# Tuning a minibinder against PurS

The target was PurS, a subunit of the purine biosynthesis enzyme phosphoribosylformylglycinamidine synthase, from a Candidatus Woesearchaeota archaeon. The sequence used may be one domain of the protein. The site combined a helical face with neighboring loops and strands, offering a mix of hydrophobic, polar and charged side chains.

Target sequence: MPAKTVEMIVSLKVPDTTAITALQTLQKIGFSKIRNVGRYDYYKFSIEGNEEKFRSQICKADILVNANKHAYTFSIPRENNIKILVKNINDDGSIILATLKNRLGFKNIEKIEKGTLWSLTIEADEKEAGKIADKAAKELLVNENYQEYKILGD

The starting 82-residue binder: MSKKIKLSKKQRAIIKDLFWVAQVLSSDDASDSAIKKKAKKQKKKVKKGVKANEELKEAGEDLIEDDNINSESFSKFLKKLG

Backbone model:
Amino acid sequence: MPAKTVEMIVSLKVPDTTAITALQTLQKIGFSKIRNVGRYDYYKFSIEGNEEKFRSQICKADILVNANKHAYTFSIPRENNIKILVKNINDDGSIILATLKNRLGFKNIEKIEKGTLWSLTIEADEKEAGKIADKAAKELLVNENYQEYKILGD
Amino acid sequence: MSKKIKLSKKQRAIIKDLFWVAQVLSSDDASDSAIKKKAKKQKKKVKKGVKANEELKEAGEDLIEDDNINSESFSKFLKKLG
Repeated sequence: MPAKTVEMIVSLKVPDTTAITALQTLQKIGFSKIRNVGRYDYYKFSIEGNEEKFRSQICKADILVNANKHAYTFSIPRENNIKILVKNINDDGSIILATLKNRLGFKNIEKIEKGTLWSLTIEADEKEAGKIADKAAKELLVNENYQEYKILGD
Repeated sequence: MSKKIKLSKKQRAIIKDLFWVAQVLSSDDASDSAIKKKAKKQKKKVKKGVKANEELKEAGEDLIEDDNINSESFSKFLKKLG
């Protein structure tokens, strides 16, 4: 039986220096059509039980969301952007999962996918924008020795 | 105002490694301890690459001398490149 899924993204309430420097670097190395870069912590939970109840509880987990520093949402932003999910190789989320289950009482989580979600605003049509995003991932955003990526469907 | 600069393939590879090191070492995520250890090792290699490249060396003087590579020090390096 497929488990139910909940996606959550987390971002800084203040300007994100890492996202700003990513944009600056991409533009300096030749990606002139990339106009903006967003960065989010990404979590996908496979759960048993009520999704709405889970959402109301998981946003309060301080290892994921620091209310003083972070904003969160359960909806991936809908602006016309290309999304790149980057994950560390051999990081199956087991450390975070153990903390959520054993210390914070989230007994109904079966598994977690975690990573960094990059959101690129690209001044190009959809086909060209996809090619630019893939190149940007390979040339800056993804260290293939330690990370893997996929470009998410819009 | 960002300016396009002409960088060799080797220079772009060094910048990519530096960006990754800076990003990882800036992380507050407690579950990142294993990847931070790898980034600390890679930091030594990327500093050598910056030092050995004449066009990057001048912009990277503070990075080479400073043991704290993070997003701020990377941003300063970028500004000095152009």

All structures and binding effects here were computed, and none was tested by experiment. Each trial made one or more swaps in the binder and was compared with the running best, initially the starting design.

## Trial 1: I5H

I5H left predicted binding unchanged. In the binder's N-terminal loop, isoleucine and histidine both only grazed target K28, so there was little packing to lose. Binder L7 and G82 gained contacts with that lysine, while binder D28 lost a salt bridge to target K69. The swap was dropped.

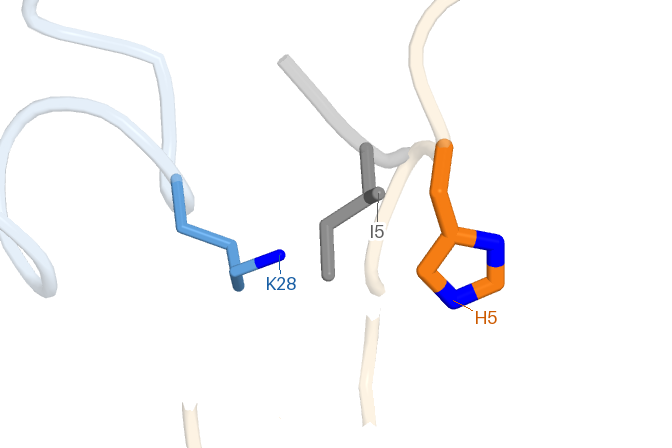
I5H near target K28, with the old side chain gray, the new one orange and target residues blue. In every panel, a dashed line is a polar contact in that particular model; a bond that most other predictions lack is treated as absent in the text.

## Trial 2: D17E, F19N and F74I

With D17E, F19N and F74I, the modelled interaction stayed about as strong. In binder helix 1, either acid at position 17 just brushed target N143. F19 had rested against target T18, A22, W118 and L140, whereas the small, polar asparagine reached only L140. In helix 4, I74 kept target T21 but lost T25. New contacts, including binder Q23 against target W118, may have compensated. None of the swaps was kept.

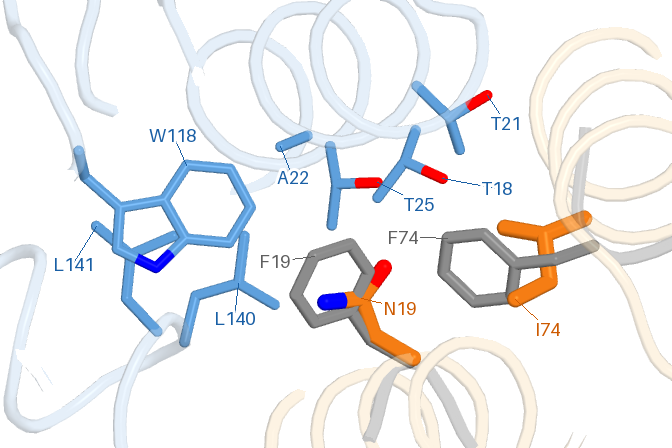
F19N and F74I with target T18, T21, A22, T25, W118, L140 and L141.

## Trial 3: S71I

S71I was predicted to strengthen binding. The serine, in binder helix 4, had touched target T17 and hydrogen-bonded to T18. Isoleucine gave up that bond and packed against both. Threonine carries a methyl group as well as a hydroxyl, so covering this pair with a nonpolar side chain was probably worth more than one hydrogen bond. Binder L78 also gained target Q24, although binder F19 lost T18 and W118. This design became the running best.

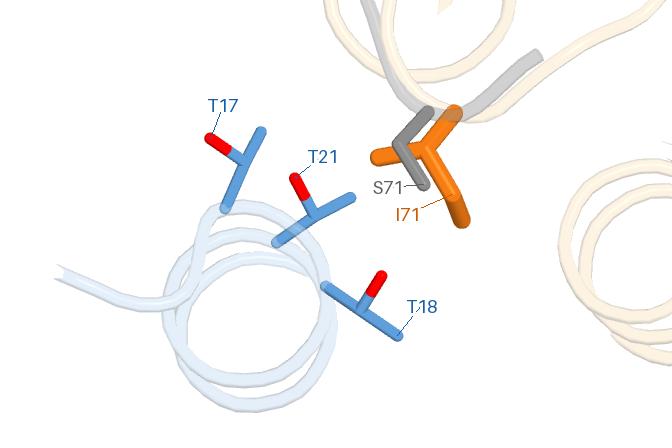
S71I beside target T17, T18 and T21.

## Trial 4: A30K

Predicted binding did not shift with A30K. Neither residue at this binder loop position made steady contact with the target, so the added charge had no obvious partner. Alanine stayed.

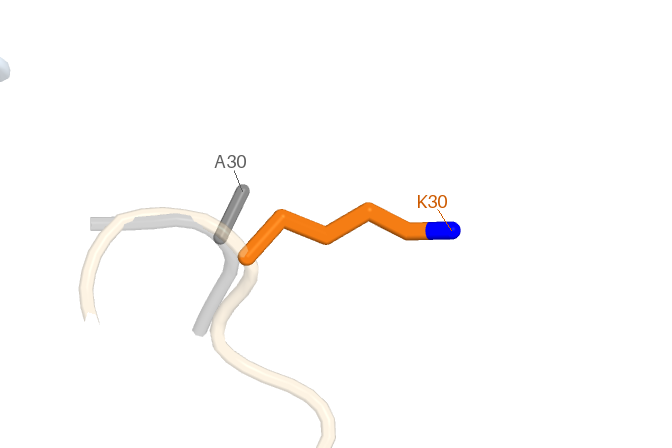
A30K, with no target residue close enough to draw.

## Trial 5: L7I

L7I performed like the running best in silico. Leucine in the binder's N-terminal loop had packed against target I29, while isoleucine, which branches nearer the backbone, only skimmed K28 and I29. The looser contact apparently mattered little, and the swap was not kept.

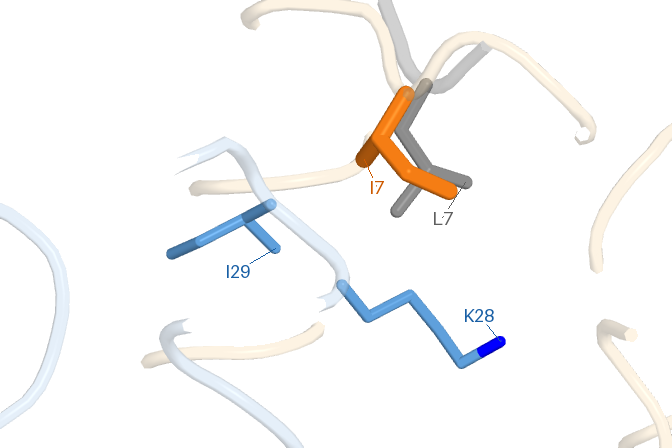
L7I next to target K28 and I29.

## Trial 6: K79A

K79A made no difference to predicted binding. This position in binder helix 4 had no lasting target contact before or after, so removing the charge broke no interface pairing. The lysine was retained.

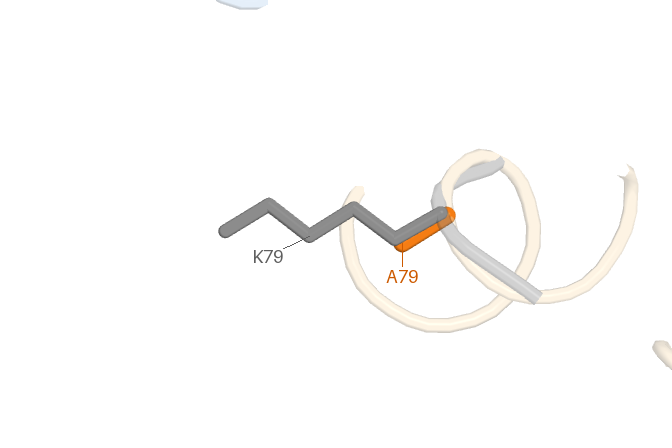
K79A, with no target residue within drawing range.

## Trial 7: G82N

The G82N variant was predicted to bind about as tightly as the running best. The binder's C-terminal glycine had hydrogen-bonded through its backbone to target K28, which asparagine hardly touched. A bond at a mobile chain end may contribute little. Glycine stayed.

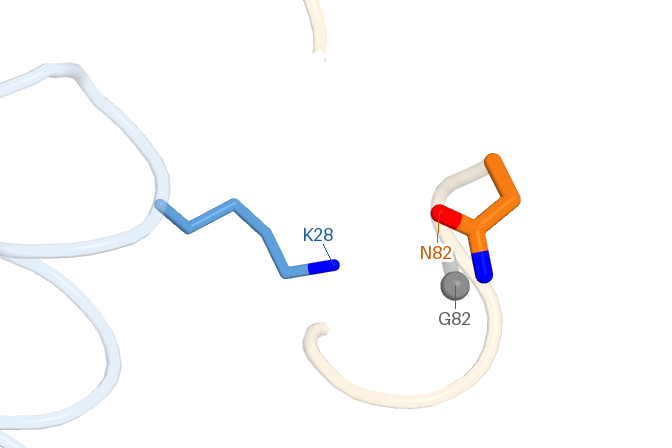
G82N near target K28.

## Trial 8: R12L, K16N and Q42N

Together, R12L, K16N and Q42N left the modelled interaction no stronger or weaker. In binder helix 1, leucine kept R12's packing on target I29 but could not form its salt bridge with E139. K16 had hydrogen-bonded to the backbone of target K138 and V142 and lain against E139 and L140. Asparagine instead bonded to the backbone of E139 and V142 and to N143, still touching E139. Position 42, in helix 2, remained at the fringe of target Y146. One polar network seemed to replace another, and the set was discarded.

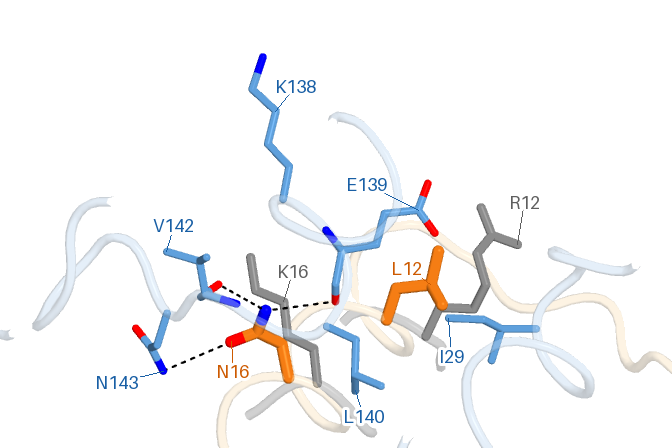
K16N and R12L with target I29, K138, E139, L140, V142 and N143.

## Trial 9: S2V, K4A and K38L

The combination of S2V, K4A and K38L improved predicted binding. In the binder's N-terminal loop, neither S2 nor K4 had held a target contact. V2 now packed against target Q24 and K28 and made a backbone hydrogen bond to Q27, while A4 lightly touched Q27, K28 and G30. Binder I5 gained packing and a backbone-to-backbone bond with target K28, and binder L78 bonded to that lysine through its backbone. In helix 2, L38 lay against target Y146, as the lysine had.

Valine's nonpolar surface and the loss of a positive charge near target K28 may have helped the tail settle, and leucine may have suited the tyrosine ring better. No single swap could be credited. All three entered the running best.

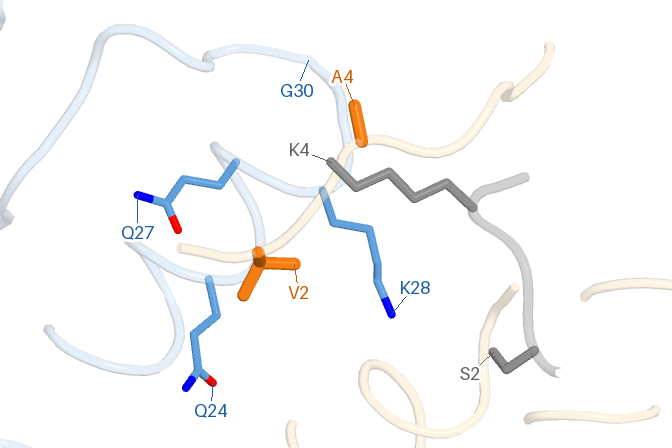
S2V and K4A with target Q24, Q27, K28 and G30, the old binder laid onto the new pose.

## Trial 10: A30K, I35D and I64L

A30K, I35D and I64L had no net effect on predicted binding. Binder positions 30 and 64 stayed clear of the target. In helix 2, I35 had packed on target Y146, whereas aspartate hydrogen-bonded to N90. Binder K16 and D17 gained contacts with target N143, and binder D32 lost its salt bridge to target K114. The gains and losses seemed to cancel, and the running best stood.

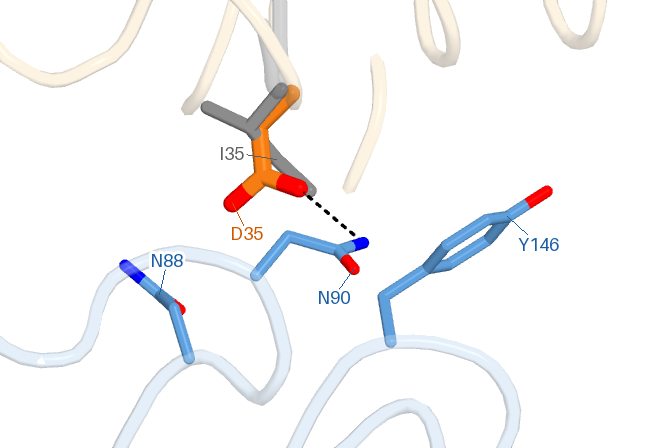
I35D among target N88, N90 and Y146.

## Trial 11: R12I, F19V and W20H

R12I, F19V and W20H were predicted to weaken binding sharply. All lay in binder helix 1, where R12 had grazed target I29 and E139, F19 had packed on A22 and L140, and W20 had covered N143 and Y146. The variant could not be placed reliably, so its contacts were unknown. Shrinking two adjacent aromatics plausibly removed too much buried surface. Earlier designs had tolerated other swaps at 12 and 19, which cast suspicion on W20H without isolating it. The set was rejected.

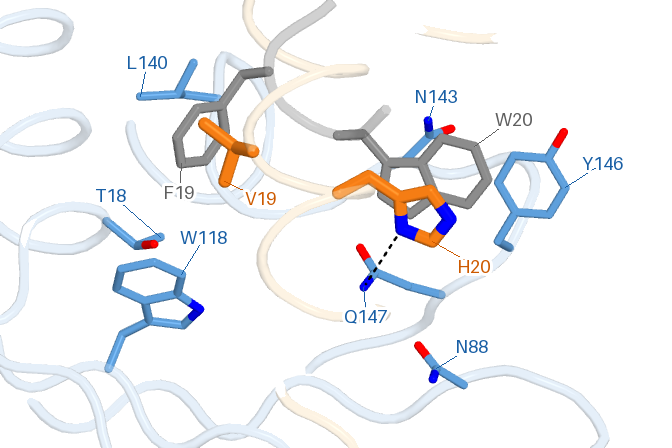
W20H and F19V with target T18, N88, W118, L140, N143, Y146 and Q147.

## Trial 12: I5V

With I5V, predicted binding held steady. Valine preserved this binder loop residue's packing and backbone hydrogen bond with target K28, suggesting that isoleucine's extra carbon was dispensable. The swap was not adopted.

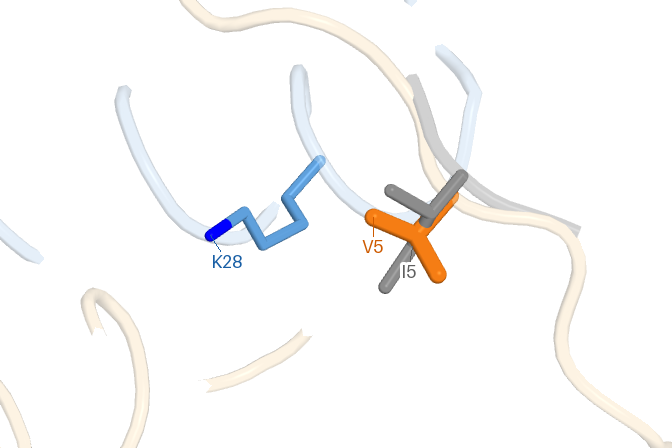
I5V against target K28.

## Trial 13: F74W

F74W underperformed badly in silico. Phenylalanine in binder helix 4 had spanned target T21 and T25, but tryptophan contacted only T21. Binder F19 gained contacts, while V2 lost target Q24 and Q27 and L7 lost target I29. Losing T25 was unlikely to be the whole cause, since the smaller isoleucine had also lost it in trial 2. More probably, the bulky indole shifted the binder and loosened its tail. Phenylalanine stayed.

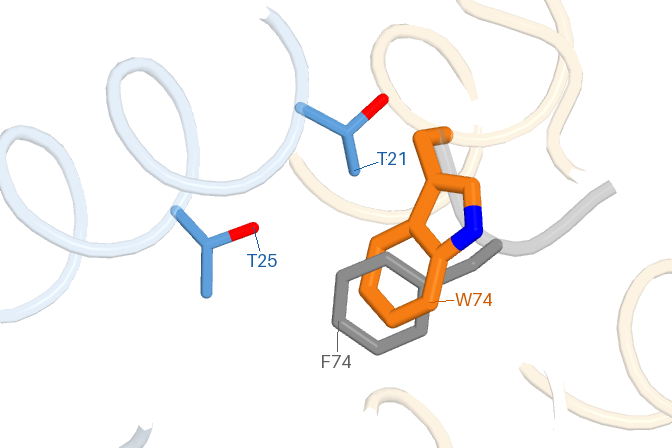
F74W with target T21 and T25, the old binder laid onto the new pose.

## Trial 14: L38G, L78I and L81A

The modelled interaction got weaker with L38G, L78I and L81A. Glycine in binder helix 2 gave up most of leucine's contact with target Y146, and may also have destabilized the helix. In helix 4, I78 kept target T25 and K28 but lost Q24. A81, in the C-terminal loop, retained the backbone bond to target K28, while binder V2 lost its bond to target Q27. Thinner packing was a plausible cause, though the swaps could not be separated here. None was kept.

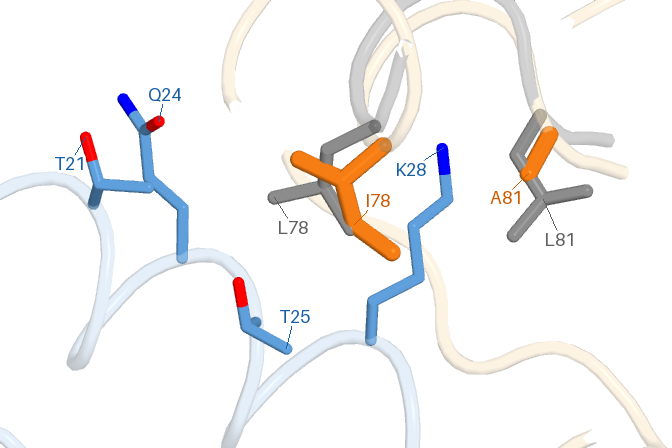
L78I and L81A near target T21, Q24, T25 and K28.

## Trial 15: M1Q, S27E and I64L

Predicted binding was unchanged by M1Q, S27E and I64L. The binder's first residue traded packing on target S32 for a glancing contact with Q27. Loop residue 27, previously unengaged, formed a salt bridge with target R39, while L64 in helix 3 stayed off the interface. Binder D32 lost its bridge to target K114, perhaps offsetting the new one. The swaps were dropped.

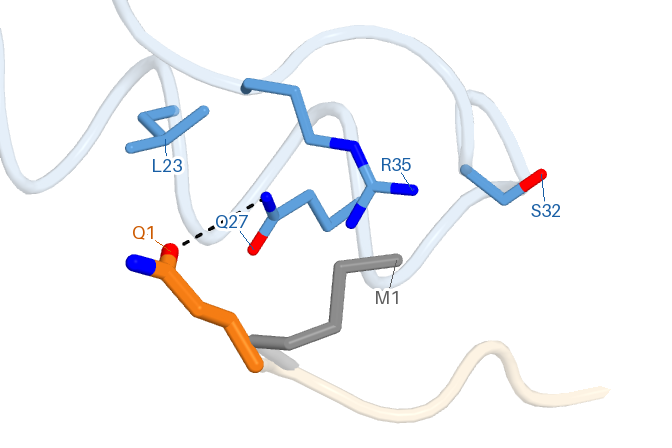
M1Q with target L23, Q27, S32 and R35.

## Trial 16: K47F

K47F neither strengthened nor weakened predicted binding. Like lysine, the aromatic ring in binder helix 2 found no steady partner on the target, and it was not carried forward.

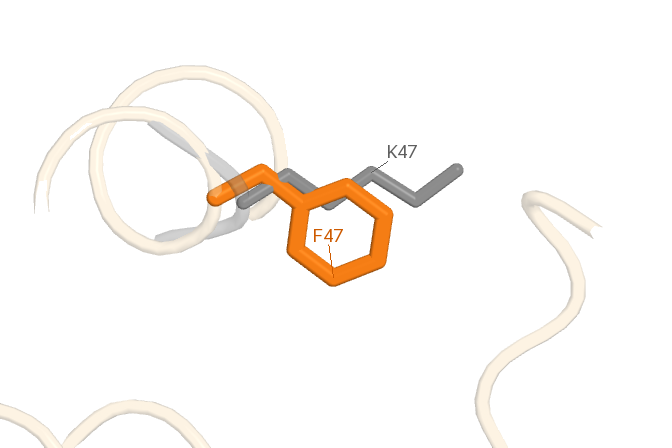
K47F, with no target residue near enough to show.

## Trial 17: I35D

Alone, I35D matched the running best in silico. As in trial 10, this helix 2 residue exchanged packing on target Y146 for a hydrogen bond to N90, with binder gains at target N143 and a lost bridge to K114. The position evidently accepted either chemistry. Isoleucine remained.

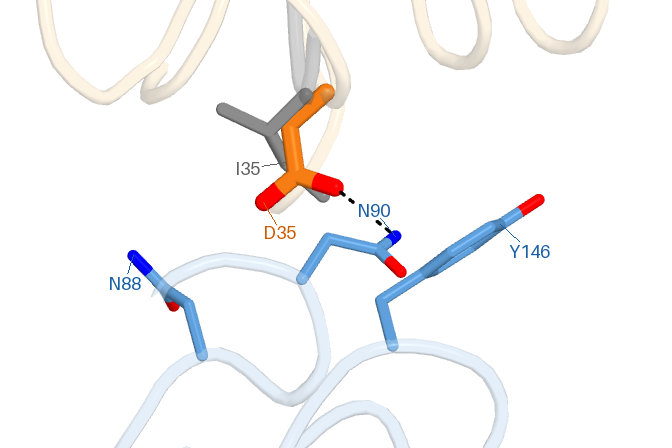
I35D beside target N88, N90 and Y146.

## Trial 18: L78I

By itself, L78I left predicted binding about the same. Isoleucine in binder helix 4 kept target T25 and the backbone bond to K28, but lost packing on Q24 and K28. Binder F19 regained target T18 and W118. The predicted loss in trial 14 therefore more likely came from L38G, L81A or the combination. Leucine was kept.

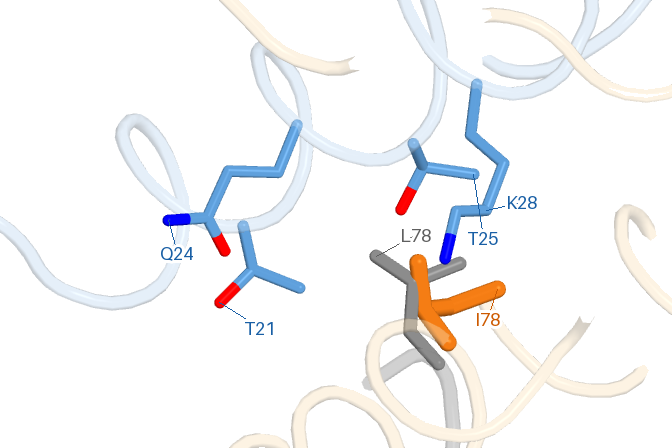
L78I with target T21, Q24, T25 and K28.

## The overall best design

The best design came from trial 9 and carried S2V, K4A, K38L and S71I. It was predicted to bind much more tightly than the start, with a confidently modelled interface.

Final sequence: MVKAIKLSKKQRAIIKDLFWVAQVLSSDDASDSAIKKLAKKQKKKVKKGVKANEELKEAGEDLIEDDNINIESFSKFLKKLG

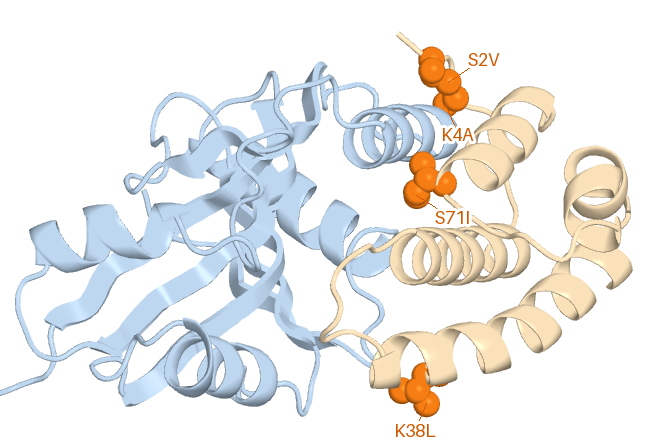
The final complex, with the target pale blue, the binder pale orange and side chains that differ from the start as orange spheres.

## What this target wants from a binder

The predictions favored nonpolar side chains along the target helix running from T17 to I29. Isoleucine at binder position 71, over target T17 and T18, gave the only gain traceable to one swap. Phenylalanine at 74 fitted target T21 and T25, and leucine or isoleucine served at 78. The preferred N-terminal tail had valine at 2, alanine at 4 and a branched residue at 5, gripping target Q24, Q27 and K28 through packing and backbone bonds.

On the neighboring patch, the favored design placed binder F19 on target A22 and L140, W20 on target N143 and Y146, and L38 on Y146 as well. A hydrogen-bond donor at binder 16 suited the target backbone around V142. Individual salt bridges looked negotiable, and swaps away from the interface brought no predicted benefit.

The models argued against tryptophan at binder position 74, against shrinking 12, 19 and 20 together, and against trimming 38 and 81 together alongside L78I.